Fitting a minibinder to a pyrin domain-containing protein

A surface of helices and loops, with charged, polar and nonpolar groups side by side, poses a chemical problem: a binder must cover some of it without leaving polar groups cut off from both water and a partner. Here that surface belongs to a pyrin domain-containing protein from Durocryptodira, and the binder is a helical miniprotein of 78 residues. None of these designs has been made or assayed; all structures and binding effects are computed.

Target sequence: MIKNHLLDTLKNLLEAEMKEFKSKLTDIKLEKGYHSHVPRCDLEKADAVELTELLISHYGEHYAVRVTTMVLDAINQRDRAERLRRATVAGQE

Starting binder: SKEELEKEIEKIVEDLDIYLVKDLKFFANFSEKELREIRREFRREMRRELRRSGLKEKPKVIADEFVSRVLEEKARRQ

Predicted starting complex, target first:
Amino acid sequence: MIKNHLLDTLKNLLEAEMKEFKSKLTDIKLEKGYHSHVPRCDLEKADAVELTELLISHYGEHYAVRVTTMVLDAINQRDRAERLRRATVAGQE
Amino acid sequence: SKEELEKEIEKIVEDLDIYLVKDLKFFANFSEKELREIRREFRREMRRELRRSGLKEKPKVIADEFVSRVLEEKARRQ
């Protein structure tokens, strides 16, 4: 369920928006803890499907959504971030 | 050593507790009372699992599964 919502959000980004997303994803300050950035070389070549899988495998489903919303907000894609948040809140399947 | 393991476990638990609260608040509306009880259960379960596995299991995976169970139960009550 979360994977499908992430994929839908990322595949609907225009090519220029995807480039902004990937660039910001490498720059965004992660929350303190175990997390490290996704390797840059993996990001640059990834399509929406591969990027979704990288985010989930790297961060887990829940933090992958939060990181995605933070990056979307940072690149002025707040409507997409809010749609993703609403789609993934408790009670959605 | 056992002392070193316990120190590492407590560091991991404190770090993941921060993510737990942010995840729960992001995905659902919990009362302050609910959050306090969930955090207590989380810390107890994480310590148990990390001690049992000797840190062989990935703490982020254990925490993510805990969050999933809590969110599913919250959704069923609504």
């Amino acid at each position: 369920m979360i994977k499908n919502h992430l994929l839908d959000t990322l595949k609907n980004l225009l090519e220029a928006e995807m480039k902004e997303f990937k660039s910001k994803l490498t720059d965004i300050k992660l929350e303190k803890g175990y997390h490290s950035h996704v390797p840059r070389c993996d990001l640059e070549k990834a399509d929406a499907v591969e990027l979704t899988e990288l985010l989930i495998s790297h961060y887990g489903e829940h933090y992958a959504v939060r990181v995605t919303t933070m990056v979307l907000d940072a690149i002025n894609q707040r409507d997409r971030a809010e749609r993703l948040r609403r789609a993934t809140v408790a009670g959605q399947e | 050593s056992k002392e070193e393991l316990e120190k590492e476990i407590e560091k991991i638990v404190e770090d993941l507790d921060i993510y737990l609260v942010k995840d729960l608040k992001f995905f659902a509306n919990f009362s302050e009372k609910e959050l306090r009880e969930i955090r207590r259960e989380f810390r107890r379960e994480m310590r148990r699992e990390l001690r049992r596995s000797g840190l062989k299991e990935k703490p982020k995976v254990i925490a993510d599964e805990f969050v999933s169970r809590v969110l599913e139960e919250k959704a069923r009550r609504q």

Each variant carries one or more swaps in the binder and is compared with the incumbent, the best design so far.

The first variant is Phe26Glu + Phe27Asn, in the binder's first helix. The starting design cannot be placed reliably on the target, so what these rings touch is unknown. The pair is predicted to diminish binding. The variant's placement is also uncertain, though losing nonpolar surface is a plausible cost.

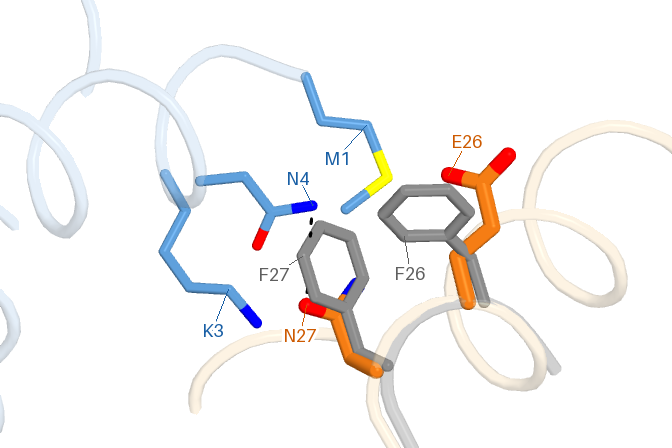
Phe26Glu + Phe27Asn, with the old binder laid onto the new pose, old side chains in gray, new ones in orange, and target Met1, Lys3 and Asn4 in blue. Here and below, any dashes link polar atoms that lie close in one sampled model; the discussion ignores those that don't recur across predictions.

Tyr19Val + Phe27Leu trades two aromatic residues, their partners likewise unknown, for aliphatic ones. It is predicted to be harmful. No dependable contacts emerge to show which swap is responsible.

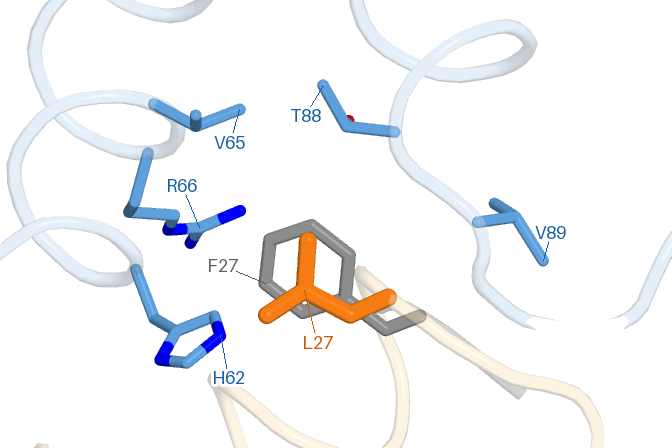
Phe27Leu with target His62, Val65, Arg66, Thr88 and Val89.

Ile12Glu + Tyr19Val also alters the first helix of the unplaced starting design. This combination is predicted to boost binding and becomes the incumbent. The binder now has a defined position, with Val19 against target Glu31 and Tyr34 and Glu12 making no lasting contact. The smaller valine may fit that target loop better, but neither swap is tested alone.

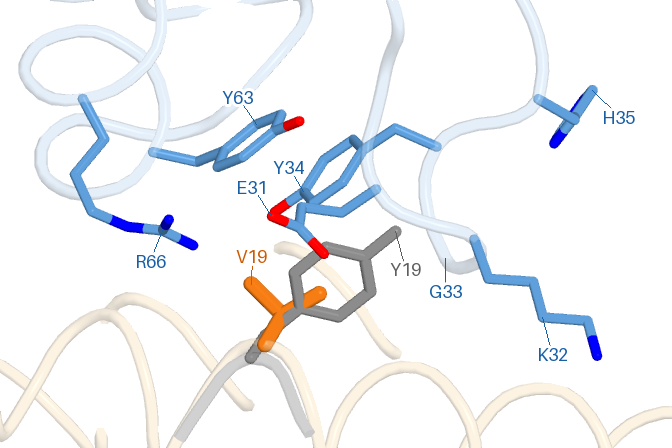
Tyr19Val with target Glu31 through His35, Tyr63 and Arg66.

Phe27Ile replaces a ring that rests on target His62, Val65 and Thr88, in a residue whose backbone hydrogen-bonds to that of target Ala90. The swap is predicted to destabilize the complex greatly. The binder no longer settles into a clear position, suggesting that a branched chain cannot cover this patch as a broad ring does.

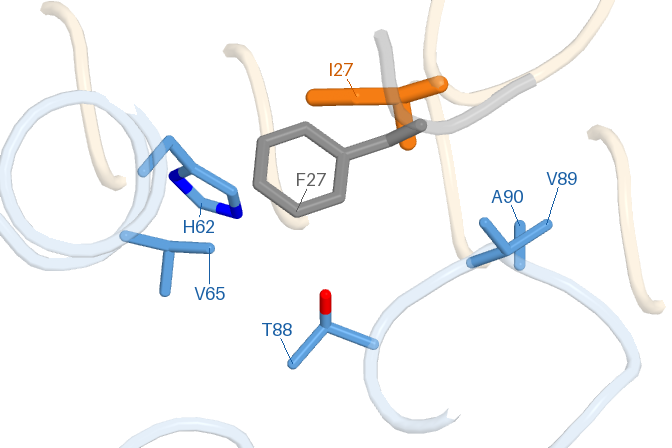
Phe27Ile, laid onto the earlier design's pose, with target His62, Val65, Thr88, Val89 and Ala90.

Next door, Phe26Met changes a residue lying against target Val65, Arg66 and Arg85. Predicted binding diminishes sharply, and the new contacts cannot be assigned. Methionine is nonpolar but flexible, and it may lack the flat face that suits valine and the long arginine side chains.

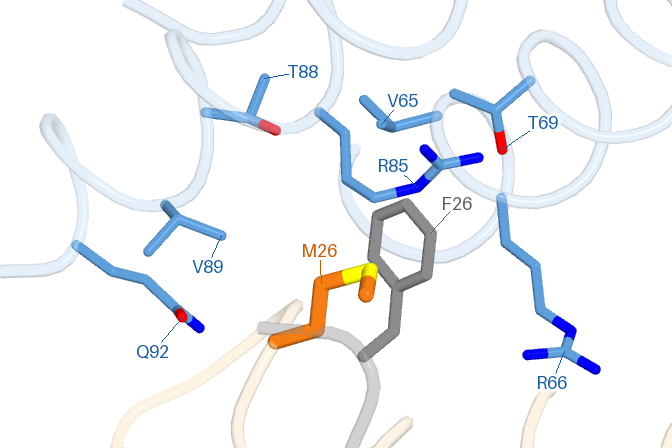
Phe26Met among target residues including Val65, Arg66, Thr69 and Arg85.

Phe26Ser puts a small hydroxyl-bearing residue in place of the same ring. It is predicted to be very harmful. No trustworthy arrangement results, probably because serine fills little of the space the ring occupied.

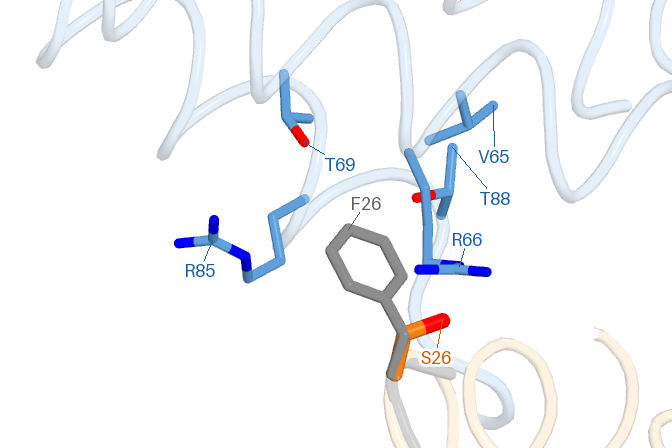
Phe26Ser, laid onto the earlier design's pose, with target Val65, Arg66, Thr69, Arg85 and Thr88.

Phe27Leu + Ser68Lys alters both the ring on target His62, Val65 and Thr88 and a third-helix serine that grazes His62. The modelled complex is strongly destabilized, leaving the binder's position unresolved. Loss of the ring is a likely cause, although the lysine may contribute.

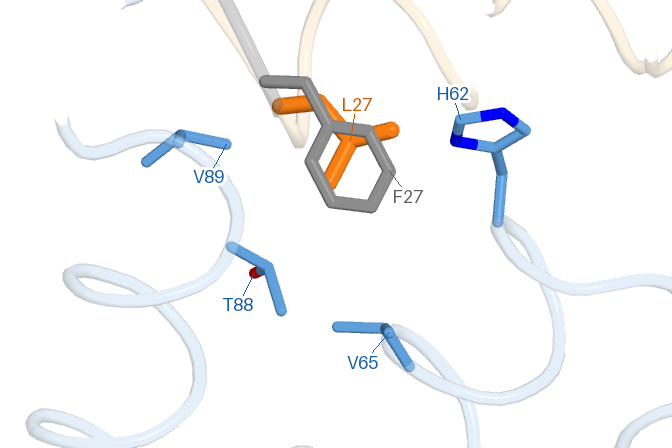
Phe27Leu with target His62, Val65, Thr88 and Val89.

Ile18Glu replaces a first-helix residue with no consistent target partner. The swap is predicted to be helpful and is carried forward. Glu18 brushes target Lys32, while binder Val19 loses its contact with target Glu31. An acid near a lysine may offer some attraction even without a salt bridge, and it suits a water-facing position better than isoleucine.

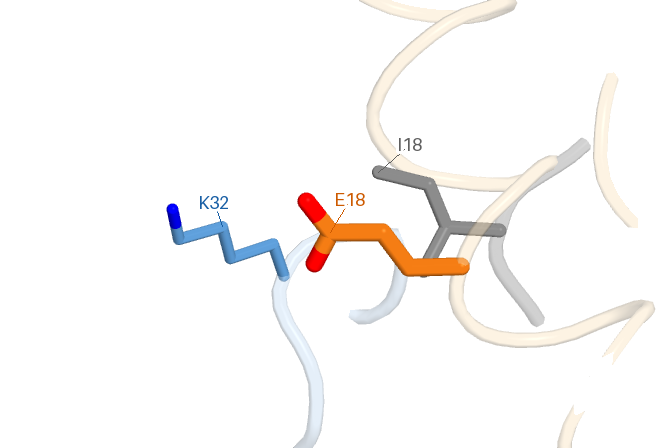
Ile18Glu with target Lys32.

On this new incumbent, Asp15Glu lengthens an acid that leans on target Lys32. It is predicted to diminish binding. Glu15 still meets that lysine, but binder Lys60 loses a hydrogen bond to the backbone of target His58. The extra methylene may nudge the binder enough to disturb a contact elsewhere.

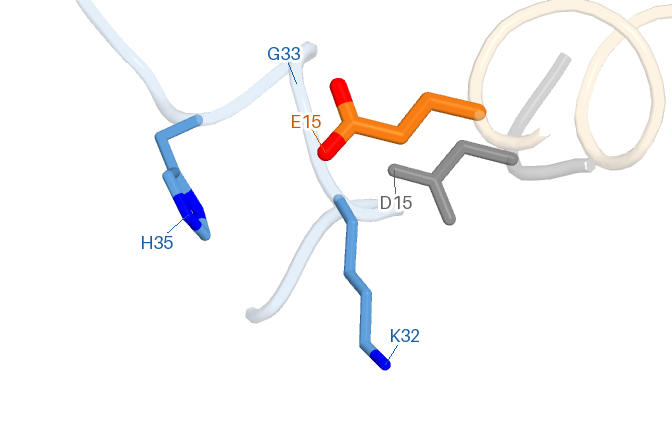
Asp15Glu with target Lys32, Gly33 and His35.

Asp15Glu + Glu57Lys combines that change beside target Lys32 with a charge reversal in a binder loop that has no regular contact. Together they are predicted to be harmful. Glu15 shifts to target Gly33 and Lys57 stays unengaged, while binder Leu16 and Val19 gain packing against target Tyr34 and Tyr63, respectively. These contacts do not explain the setback.

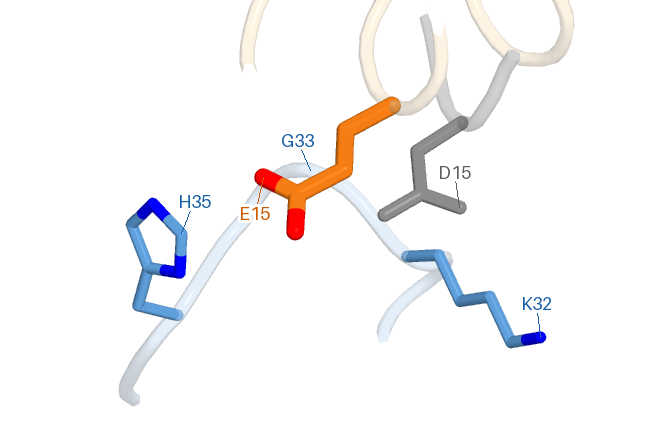
Asp15Glu in the paired variant, with target Lys32, Gly33 and His35.

Phe27Val places a short, branched residue where the ring meets target His62, Val65 and Thr88. The prediction is a severely destabilized complex, with no well-defined binding mode. As with isoleucine, nonpolar character seems insufficient without the ring's reach and shape.

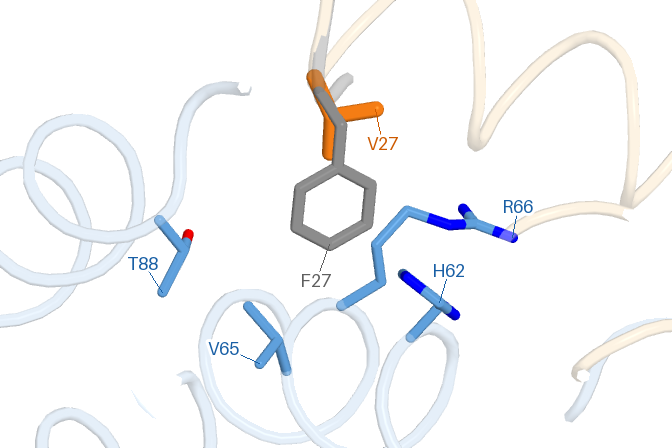
Phe27Val, laid onto the earlier design's pose, with target His62, Val65, Arg66 and Thr88.

Asp64Asn turns a third-helix acid into an amide. The aspartate sits against target Gly60 and hydrogen-bonds to the backbone of target Glu61 and His62, as well as to the His62 side chain. The swap is predicted to diminish binding greatly, and the binder's placement becomes unreliable. Both carboxylate oxygens accept hydrogen bonds, so replacing one with a donor and removing the charge probably breaks up this network.

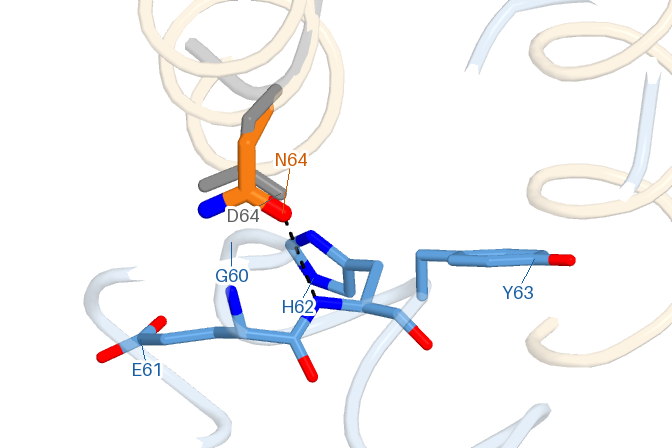
Asp64Asn with target Gly60, Glu61, His62 and Tyr63.

Lys25Gly removes a side chain with no persistent hold on the target. This is predicted to destabilize the complex. Glycine finds no partner either, so the cause may be indirect: its flexibility could loosen the helix bearing binder Phe26 and Phe27.

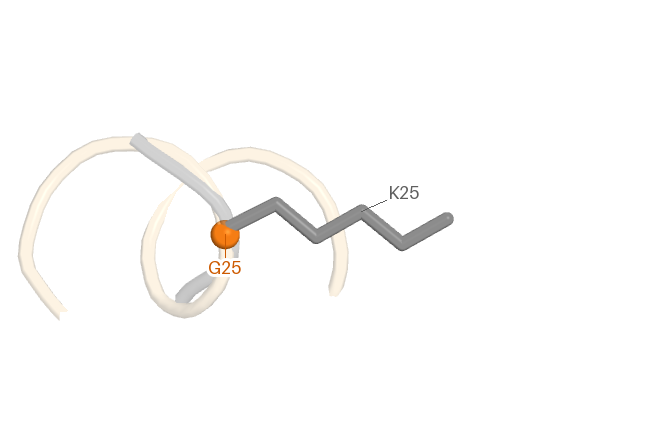
Lys25Gly, with no target residue close enough to be drawn.

Phe27Leu + Ser68Glu exchanges the ring on target His62, Val65 and Thr88 and puts an acid where serine skims His62. The pair is predicted to be highly harmful, and its contacts cannot be read. Either charge at position 68 gives the same outcome, which casts suspicion on the shared leucine without isolating it.

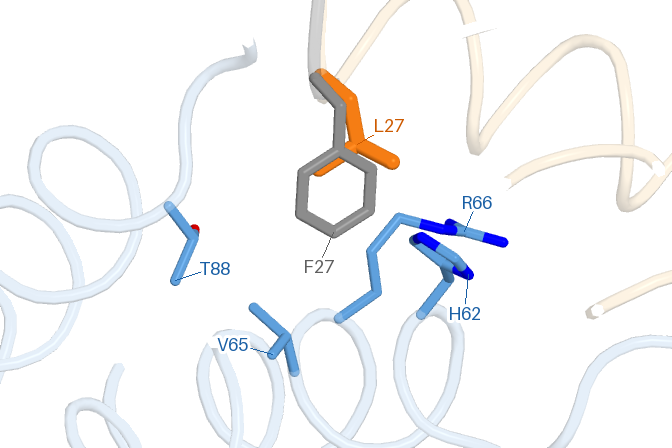
Phe27Leu, laid onto the earlier design's pose, with target His62, Val65, Arg66 and Thr88.

Lys22Tyr + Phe26Gly replaces a lysine salt-bridged to target Glu31 and the ring lying on target Val65, Arg66, Thr69 and Arg85. Binding is predicted to diminish steeply, with no convincing position for the binder. Given the other swaps at position 26, losing the ring could suffice, so the salt bridge's worth remains unknown.

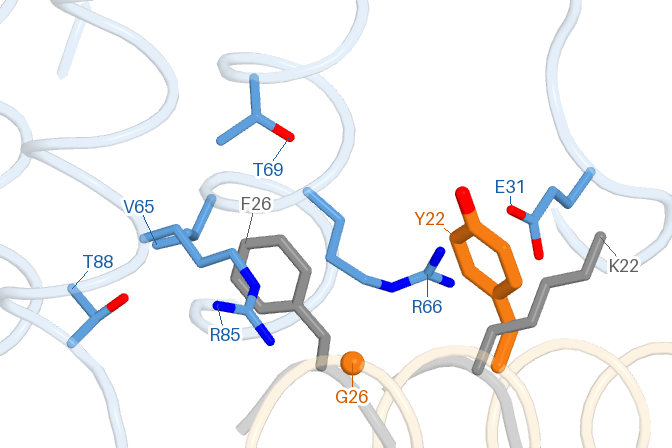
Lys22Tyr + Phe26Gly, laid onto the earlier design's pose, with target Glu31, Val65, Arg66, Thr69, Arg85 and Thr88.

Leu16Phe changes a first-helix residue in light contact with target Gly33 and Tyr34. It is predicted to stabilize the complex greatly, and this variant becomes the incumbent. Phe16 lies against both residues, and binder Val19 regains target Glu31. Glycine leaves the loop's backbone accessible, which probably lets a flat ring settle close beside the tyrosine.

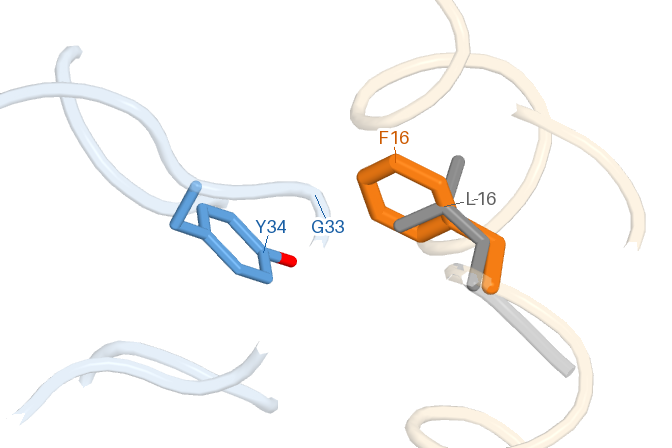
Leu16Phe with target Gly33 and Tyr34.

Phe16Asp + Lys60Arg changes that ring along with a third-helix lysine that touches target Tyr34 and hydrogen-bonds to the backbone of target His58. The predicted harm is large. The binder sits differently, with Asp16 forming a salt bridge to target Lys29 and Arg60 lacking a regular partner. The new ion pair apparently cannot repay the lost packing around the target's tyrosine.

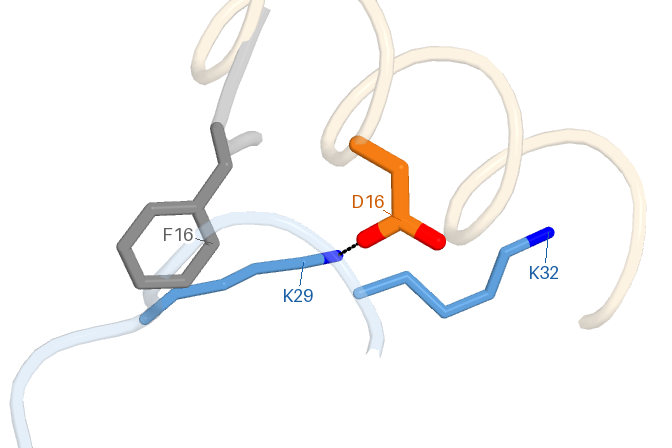
Phe16Asp, with the old binder laid onto the new pose, and target Lys29 and Lys32.

Asp15Glu + Phe16Tyr alters the acid now on target Lys32 and Gly33 and the ring on target Gly33 and Tyr34. The pair is predicted to diminish binding substantially. Tyr16 touches Gly33 and hydrogen-bonds to its backbone but leaves Tyr34, while Glu15 only grazes the loop. Binder Val19 and Lys60 lose their packing on target Glu31 and Tyr34, although binder Phe27 and Leu71 gain target Arg66 and Ala90. The hydroxyl may redirect the ring, but Asp15Glu is unfavorable alone and may share the blame.

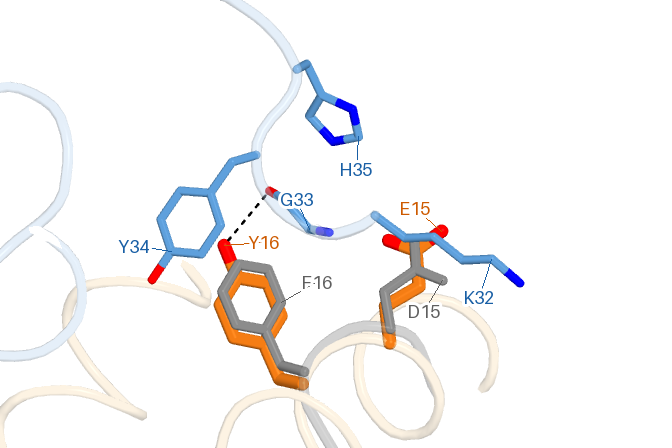
Asp15Glu + Phe16Tyr with target Lys32, Gly33, Tyr34 and His35.

The best design overall carries Ile12Glu + Leu16Phe + Ile18Glu + Tyr19Val. It is predicted to bind far better than the start, through a confidently modelled interface.

Final binder: SKEELEKEIEKEVEDFDEVLVKDLKFFANFSEKELREIRREFRREMRRELRRSGLKEKPKVIADEFVSRVLEEKARRQ

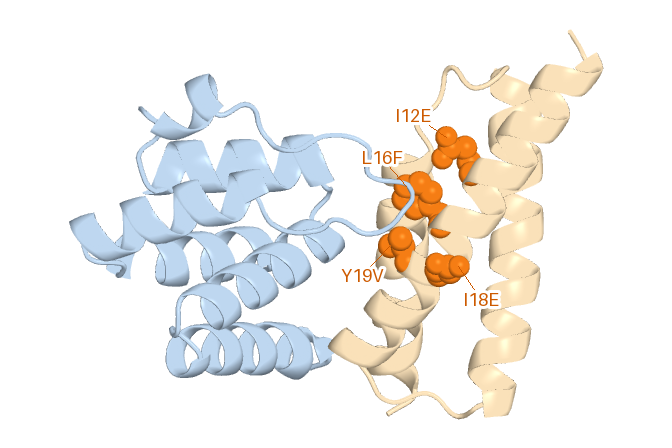
The whole final complex, with the target in pale blue, the binder in pale orange, and side chains that differ from the start as orange spheres.

Against this target, the predictions favor phenylalanine at binder positions 26 and 27, covering the helical surface around target Val65, and at position 16, against target Gly33 and Tyr34. They also favor aspartate at 64, accepting hydrogen bonds from target Glu61 and His62, and the same short acid at 15. Glutamate is preferred to isoleucine at 18, near target Lys32.

Other modelled contacts are worth keeping, though none is tested alone. Binder Val19 and Val67 supply compact nonpolar packing, binder Lys22 and Asp23 form salt bridges with target Glu31 and Arg66, and binder Lys60 reaches target Tyr34 and the His58 backbone. The predictions argue against trading the three phenylalanines for aliphatic or polar residues, neutralizing binder Asp64, lengthening binder Asp15, or putting glycine into the binder's helix at position 25.